The starting design is an 87-residue minibinder that lays its second and third helices against acylphosphatase, covering a target helix and the strand that follows it.

Target sequence: MAEQPLARLHGIVSGRVQGVGFRMFVRARARSLGLSGWVRNQEDGRSVELVAEGPRDRLDRLRALCAMGPPGALVDDVEWEWQEPTRALMSFEIRR

Starting binder sequence: SKKDKEIKKLVLGIAKQIKEVAEKENSERLMRVYKMLENYKNKPDVKKVGTKGLELFSDMIYISEMETGKPPEVDDKHYENLKKLLK

Backbone model:
């Protein structure tokens, strides 16, 4: 019974979020939540971009985890956009 | 507009709630969540300001629960009214 609405979440997390294990943190949590998608460092040296697909309640939990960040991260801002799911994402991976 | 003024009013209420929870729990992370909303509330796209308010209220609930082991004592009237207004 998978009647939960699927959703797609695109986000930019800004602050001291590169070089502090942020991407590994996101991947581990997204996988634990059963979400598919990807996370990558942005070329600006101070932000991380991610896309996640799955049930809305799981995506809400991932948002809060990103706003919190792992130890050593200092998150200054989070920007999210809800999108139509592509259903093309197979797992959760770190991208370049 | 009248709708825009109501959105801003509800967002201010949510910001106050997040600040109060952050102070009661002595939470540095929740204080940063409050500051994220404070920095965003004057952006020109009022609908996006409202959406940010809903997102950060929800984040505050989860973060408080992760840090203290129980949900914070906060009502959801501002959140629910804002959610309806943005439909």
């Amino acid at each position: 019974m998978a009647e939960q609405p699927l959703a797609r979440l695109h986000g930019i997390v800004s602050g001291r979020v590169q070089g502090v294990g942020f991407r590994m943190f996101v991947r581990a949590r997204a996988r634990s939540l059963g979400l598919s998608g990807w996370v990558r460092n942005q070329e600006d040296g101070r932000s991380v971009e991610l896309v996640a697909e799955g049930p809305r309640d799981r995506l809400d939990r991932l948002r809060a985890l990103c706003a919190m960040g792992p130890p050593g991260a200092l998150v200054d801002d989070v920007e999210w956009e809800w999108q139509e799911p592509t259903r093309a994402l197979m797992s959760f991976e770190i991208r370049r | 507009s009248k709708k825009d003024k109501e959105i801003k009013k509800l967002v201010l209420g949510i910001a106050k709630q997040i600040k109060e929870v952050a102070e009661k729990e002595n939470s540095e992370r929740l204080m940063r969540v409050y500051k994220m909303l404070e920095n965003y509330k004057n952006k020109p796209d009022v609908k996006k300001v409202g959406t940010k308010g809903l997102e950060l209220f929800s984040d505050m609930i989860y973060i408080s629960e992760m840090e203290t082991g129980k949900p914070p004592e906060v009502d959801d009237k501002h959140y629910e009214n804002l959610k309806k207004l943005l439909k």

All structures and binding effects described here are computed predictions, not experimental findings.

From the binder's second helix, R29 meets target M68, while R32 and M36 lie along target L74 to D77. From the third, K52 reaches target D77 and V78, E55 rests on target R63 and W80, and D59, Y62, I63 and M66 face the target helix between R61 and M68. Each mutant is compared with the incumbent, the best design so far, and all swaps are in the binder.

## Mutant 1: position 52

When K52→Y is introduced into the starting design, predicted binding is weakened. The lysine forms a salt bridge with target D77 and a hydrogen bond to the backbone of target V78. Tyrosine keeps that hydrogen bond and packs against V78, and binder E55 gains a hydrogen bond to target W82. The salt bridge is lost, however, which suggests that positive charge is worth more here than extra packing.

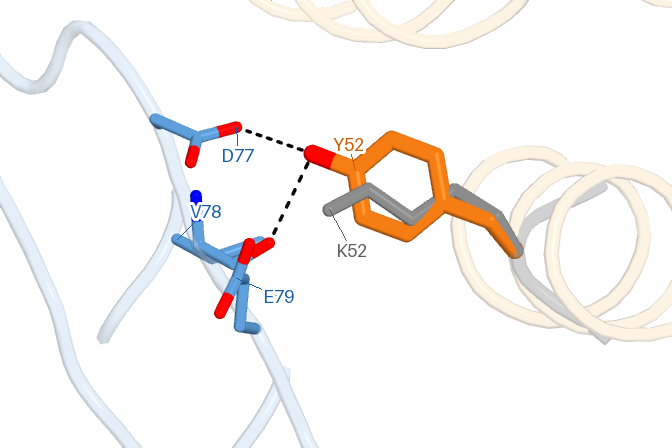
K52→Y beside target D77, V78 and E79, with the old side chain in gray, the new one in orange and target residues in blue. Dashes in these pictures mark polar contacts in a single prediction; a bond that most other predictions lack is treated as absent in the text.

## Mutant 2: positions 36, 52, 55 and 63

If the binder undergoes M36→E/K52→R/E55→D/I63→V, its complex is expected to form far less readily. No reliable placement emerges, so only the old contacts offer clues. Arginine preserves the charge at 52, but glutamate at 36 brings an acid to where methionine lies against target D76 and D77. Repulsion is plausible, though the shorter side chains at 55 and 63 may also contribute.

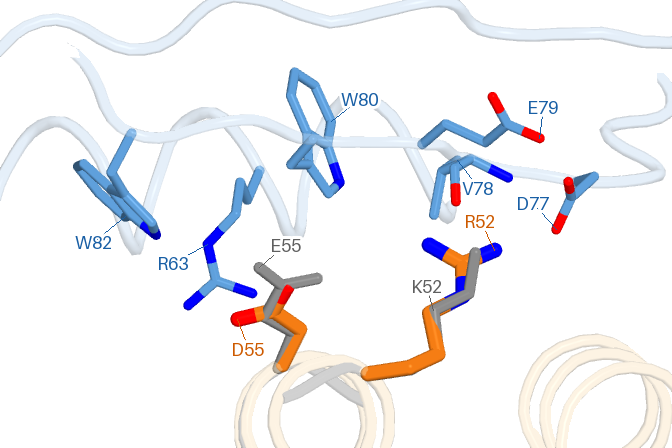
K52→R and E55→D, overlaid on the incumbent's pose, with target R63, D77, V78 and W80.

## Mutant 3: positions 55, 56, 59 and 66

When E55→N/L56→P/D59→E/M66→G is applied, modelled contact with the target should weaken sharply. The binding geometry becomes uncertain. Glycine removes the side chain that covers target L65 and M68, and proline may distort the third helix between residues that engage target R63. These effects cannot be separated.

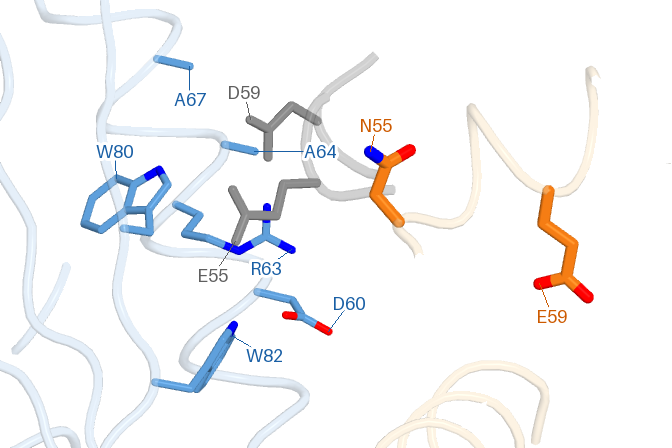
D59→E and E55→N, superimposed on the incumbent's pose, near target R63, A64 and W80.

## Mutant 4: position 62

Put simply, Y62→T is predicted to make the binder stick less tightly. Tyrosine lies against target R61 and A64, whereas the threonine mutant has no well-defined position on the target. A short side chain that branches close to the backbone probably cannot reach the same surface, and it is also less suited to a helix.

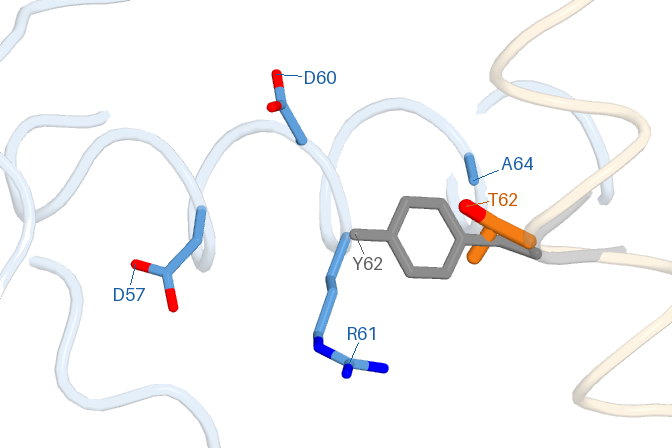
Y62→T with target D60, R61 and A64.

## Mutant 5: position 56

If the binder is edited by L56→E, it is expected to bind much less strongly. Leucine only grazes target V78, and that contact alone does not explain why the mutant lacks a dependable pose. An acid may be costly beside this nonpolar residue, or leucine may help support the binder's own fold.

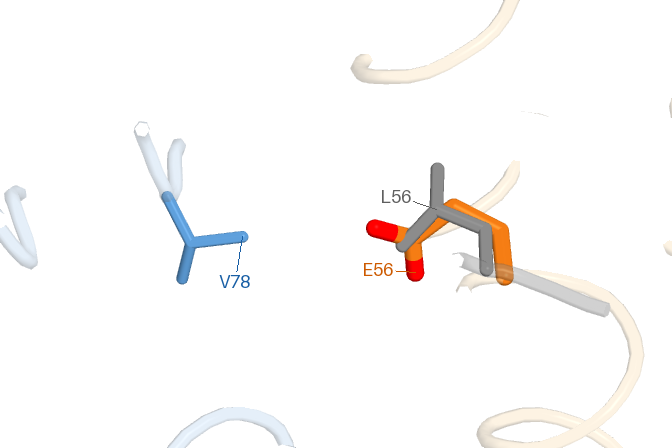
L56→E opposite target V78.

## Mutant 6: positions 55, 56, 62 and 63

After E55→D/L56→D/Y62→F/I63→H, the modelled binder holds on far more loosely than the incumbent does. Its orientation is unresolved. Position 56 again receives an acid, histidine replaces the isoleucine packed against target M68, and aspartate shortens the reach toward target W80. Nothing can be concluded about phenylalanine alone.

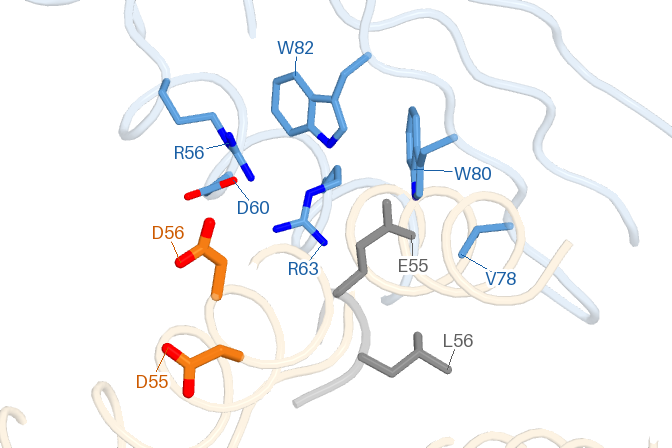
E55→D and L56→D, placed on the incumbent's pose, with target R63, V78 and W80.

## Mutant 7: positions 29, 56, 59 and 62

When R29→L/L56→G/D59→E/Y62→E is introduced, predicted binding is greatly weakened. No trustworthy complex results. Leucine cannot reproduce the hydrogen bond from the R29 side chain to the backbone of target M68, glycine may loosen the third helix, and glutamate at 62 puts an acid in the neighbourhood of target D60. Any of these could contribute.

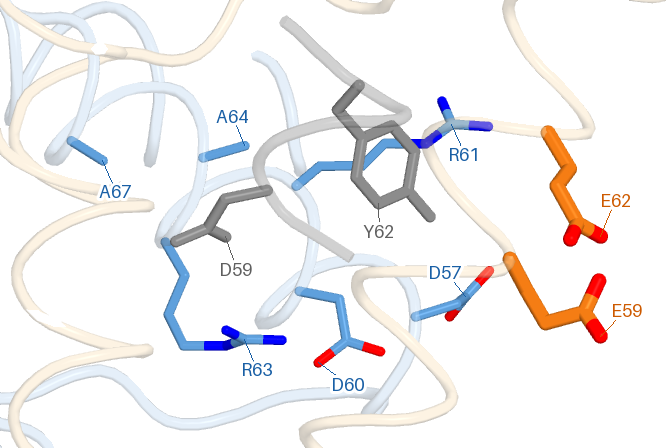
D59→E and Y62→E, overlaid on the incumbent's pose, beside target D60, R61, R63 and A64.

## Mutant 8: position 36

If the binder undergoes M36→H, the complex is predicted to form much less readily. Methionine lies along target V75, D76 and D77, but with histidine the binder finds no convincing seat. A flexible, nonpolar chain can presumably follow the strand's surface in a way that a rigid, polar ring cannot.

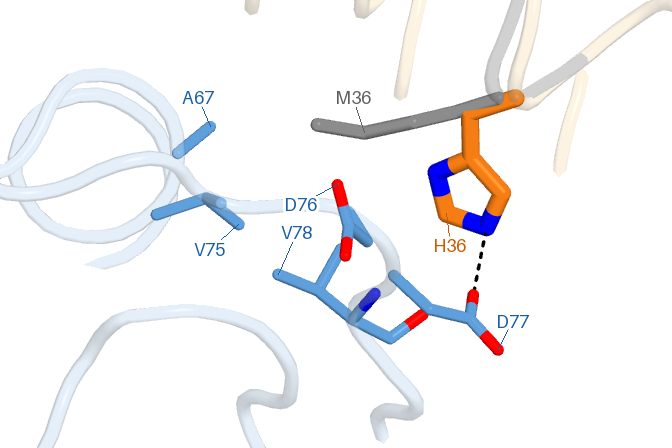
M36→H against target V75, D76 and D77.

## Mutant 9: position 32

When R32→E is applied, the computed association should weaken severely. Arginine packs against target L74, donates a hydrogen bond to the backbone of V75 and forms a salt bridge with D76. Glutamate cannot donate that bond and would face D76 with a like charge, which probably explains why the mutant cannot be placed reliably.

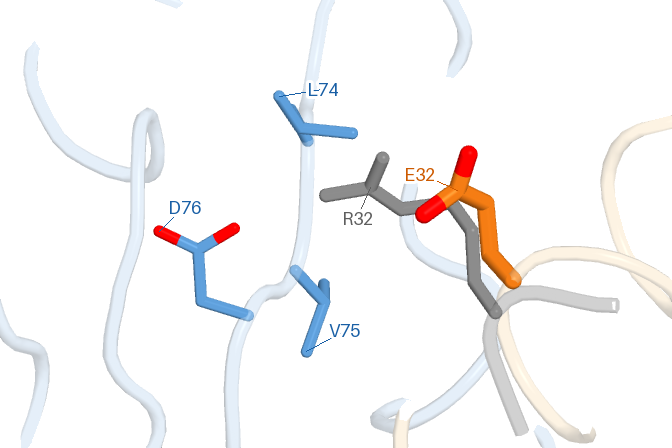
R32→E with target L74, V75 and D76.

## Mutant 10: positions 36, 52, 56 and 63

Put simply, M36→Q/K52→D/L56→V/I63→M is expected to make the binder stick far less tightly. How it would sit is unclear. Aspartate at 52 replaces an attraction to target D77 with likely repulsion, while glutamine makes position 36 more polar. Both may disturb recognition of the strand, although neither is isolated here.

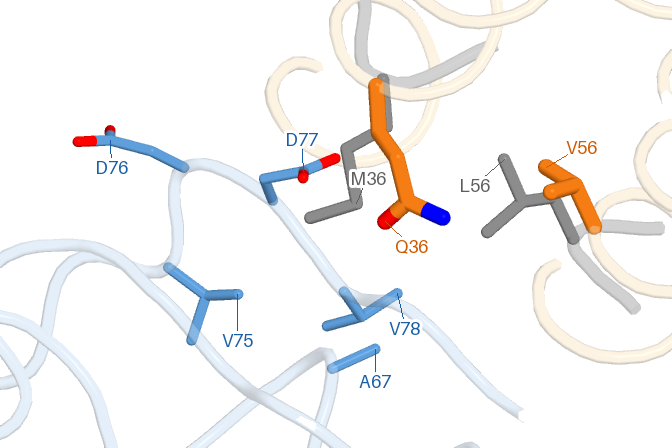
M36→Q and L56→V near target V75, D76, D77 and V78.

## Mutant 11: positions 29, 36, 52 and 55

If the binder is edited by R29→V/M36→G/K52→R/E55→Y, it is predicted to bind much less strongly. No arrangement is well supported. Valine gives up the side-chain hydrogen bond to target M68, glycine removes the packing along target V75 to D77, and tyrosine adds bulk near target R63 and W80. The conservative swap at 52 cannot be judged amid these changes.

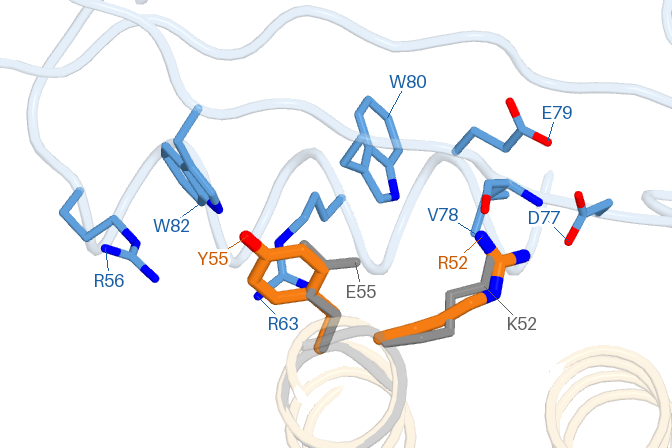
E55→Y and K52→R, superimposed on the incumbent's pose, with target R63, D77, V78 and W80.

## Mutant 12: position 62

After Y62→R, the binder is predicted to hold on more tightly than the incumbent does. Arginine's long stem preserves the packing against target R61 and A64, but its tip lies near the like charge of R61, so the contacts do not readily explain the gain. Y62→R is carried forward in the new incumbent.

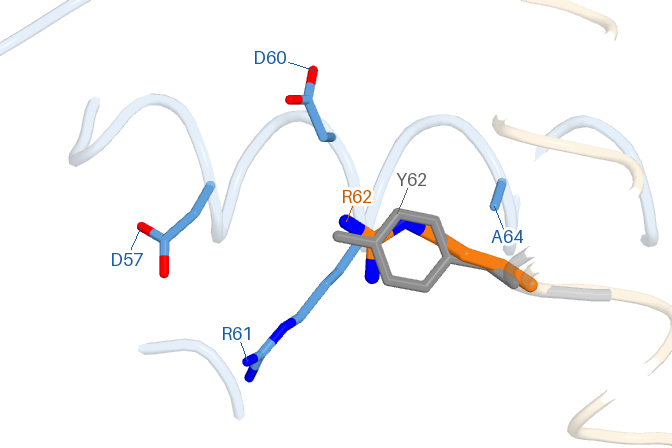
Y62→R beside target D60, R61 and A64.

## Mutant 13: position 59

When D59→A is introduced into this incumbent, predicted binding is markedly weakened. Aspartate forms a salt bridge with target R63 and rests against target A64. Alanine suits a helix but offers no charge, and the mutant has no settled pose. The salt bridge therefore appears to be an important anchor.

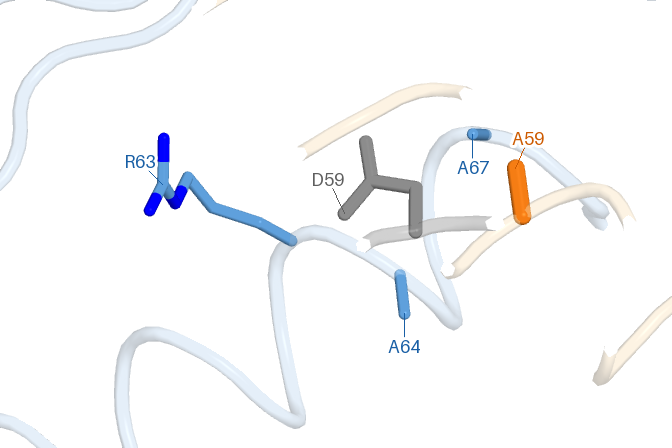
D59→A with target R63, A64 and A67.

## Mutant 14: position 62

If the binder undergoes R62→I, its complex is expected to form far less readily. Isoleucine removes the like-charge pairing with target R61, yet the binder can no longer be positioned with confidence. Like threonine, it branches near the backbone. The site seems to prefer the reach and polar tip that tyrosine and arginine share.

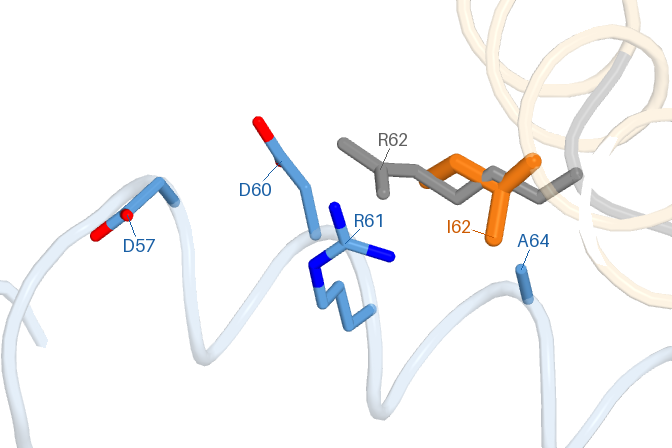
R62→I near target D60, R61 and A64.

## Mutant 15: positions 29, 40, 59 and 63

When R29→V/Y40→H/D59→E/I63→M is applied, modelled contact should weaken substantially. The pose is indeterminate. In the incumbent, R29 hydrogen-bonds to the backbone of target M68 and P70, which a valine side chain cannot do, and I63 packs against target A67 and M68. Altered reach at 59 may also matter, while Y40 only brushes target E79.

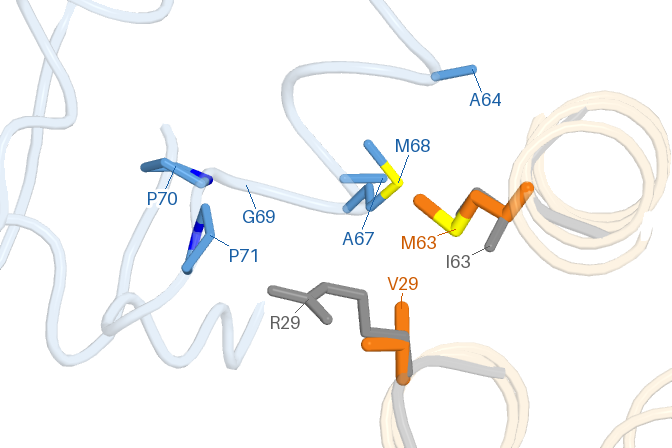
R29→V and I63→M, placed on the incumbent's pose, with target A67, M68, G69 and P70.

## Mutant 16: positions 55, 58, 59 and 63

Put simply, E55→M/S58→G/D59→E/I63→L is predicted to make the binder stick much less tightly. No credible docking emerges. The old residues at 55, 58 and 59 all touch target R63, though serine does so only lightly. Removing one acid and lengthening the other may spoil the fit around that arginine, but the cause is unassigned.

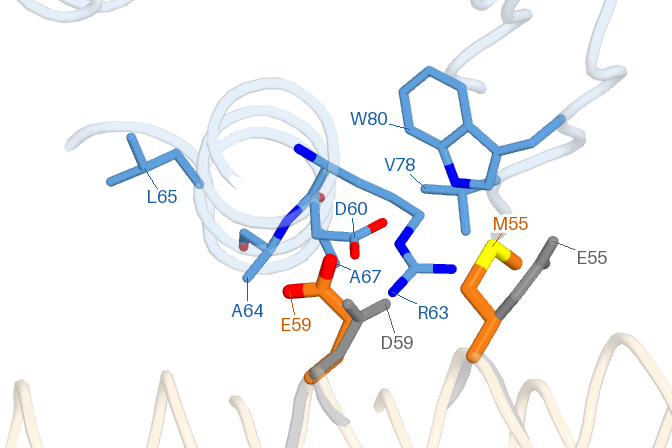
E55→M and D59→E, overlaid on the incumbent's pose, around target R63, A64 and W80.

## Mutant 17: positions 33, 40, 58 and 87

If the binder is edited by V33→L/Y40→S/S58→G/K87→Q, it is expected to bind far more strongly. The direct changes are small: L33 gains a light touch on target A67, S40 loses tyrosine's marginal contact with target E79, G58 still skims target R63, and position 87 makes no persistent contact.

Elsewhere, binder E55 regains a backbone hydrogen bond with target R63. Binder R62 forms a salt bridge with target D60, and its like-charge neighbour is now target R63 instead of R61. The swaps may let the third helix settle more favorably, but none can be credited individually. All are carried forward.

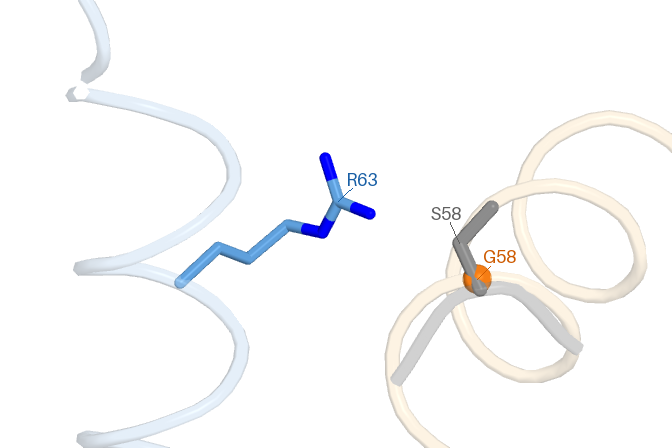
S58→G beside target R63.

## The resulting design

Mutant 17 is the best design overall and carries V33→L/Y40→S/S58→G/Y62→R/K87→Q. Its interface is modelled with confidence, and its predicted binding is far stronger than that of the start.

Final binder sequence: SKKDKEIKKLVLGIAKQIKEVAEKENSERLMRLYKMLENSKNKPDVKKVGTKGLELFGDMIRISEMETGKPPEVDDKHYENLKKLLQ

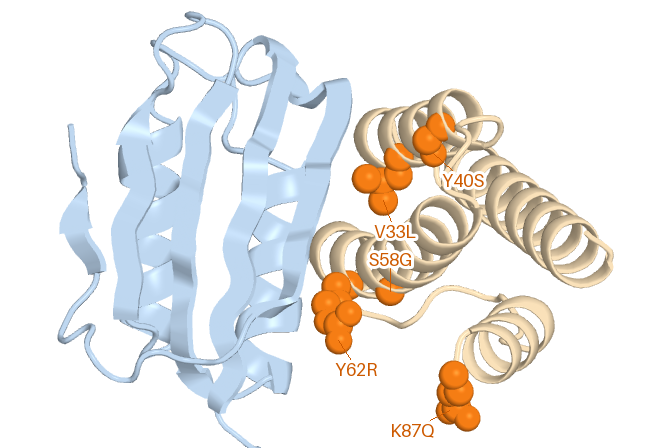
The final complex, with the target in pale blue, the binder in pale orange and side chains that differ from the start as orange spheres.

Along the target's acidic strand, the predictions favor positive side chains flanking a flexible, nonpolar one. Binder R32 pairs with target D76 and binder K52 with target D77 and E79, each also hydrogen-bonding to the strand's backbone, while binder M36 packs between them.

Along the target helix, they favor an acid at binder 59 for target R63, and a long, polar-tipped residue at 62, with arginine the best tried, covering target R61 and A64 and reaching D60. Binder R29 and I63 against target M68, E55 against target R63 and W80, and M66 against target L65 complete the interface. These were changed only in groups, so their individual requirements are less certain.

The predictions disfavor losing the charge at 52 or 59, reversing it at 32, and placing histidine at 36, an acid at 56 or a short, branched residue at 62. They favor keeping the charged anchors and their neighbouring packing intact while varying the margins of the interface.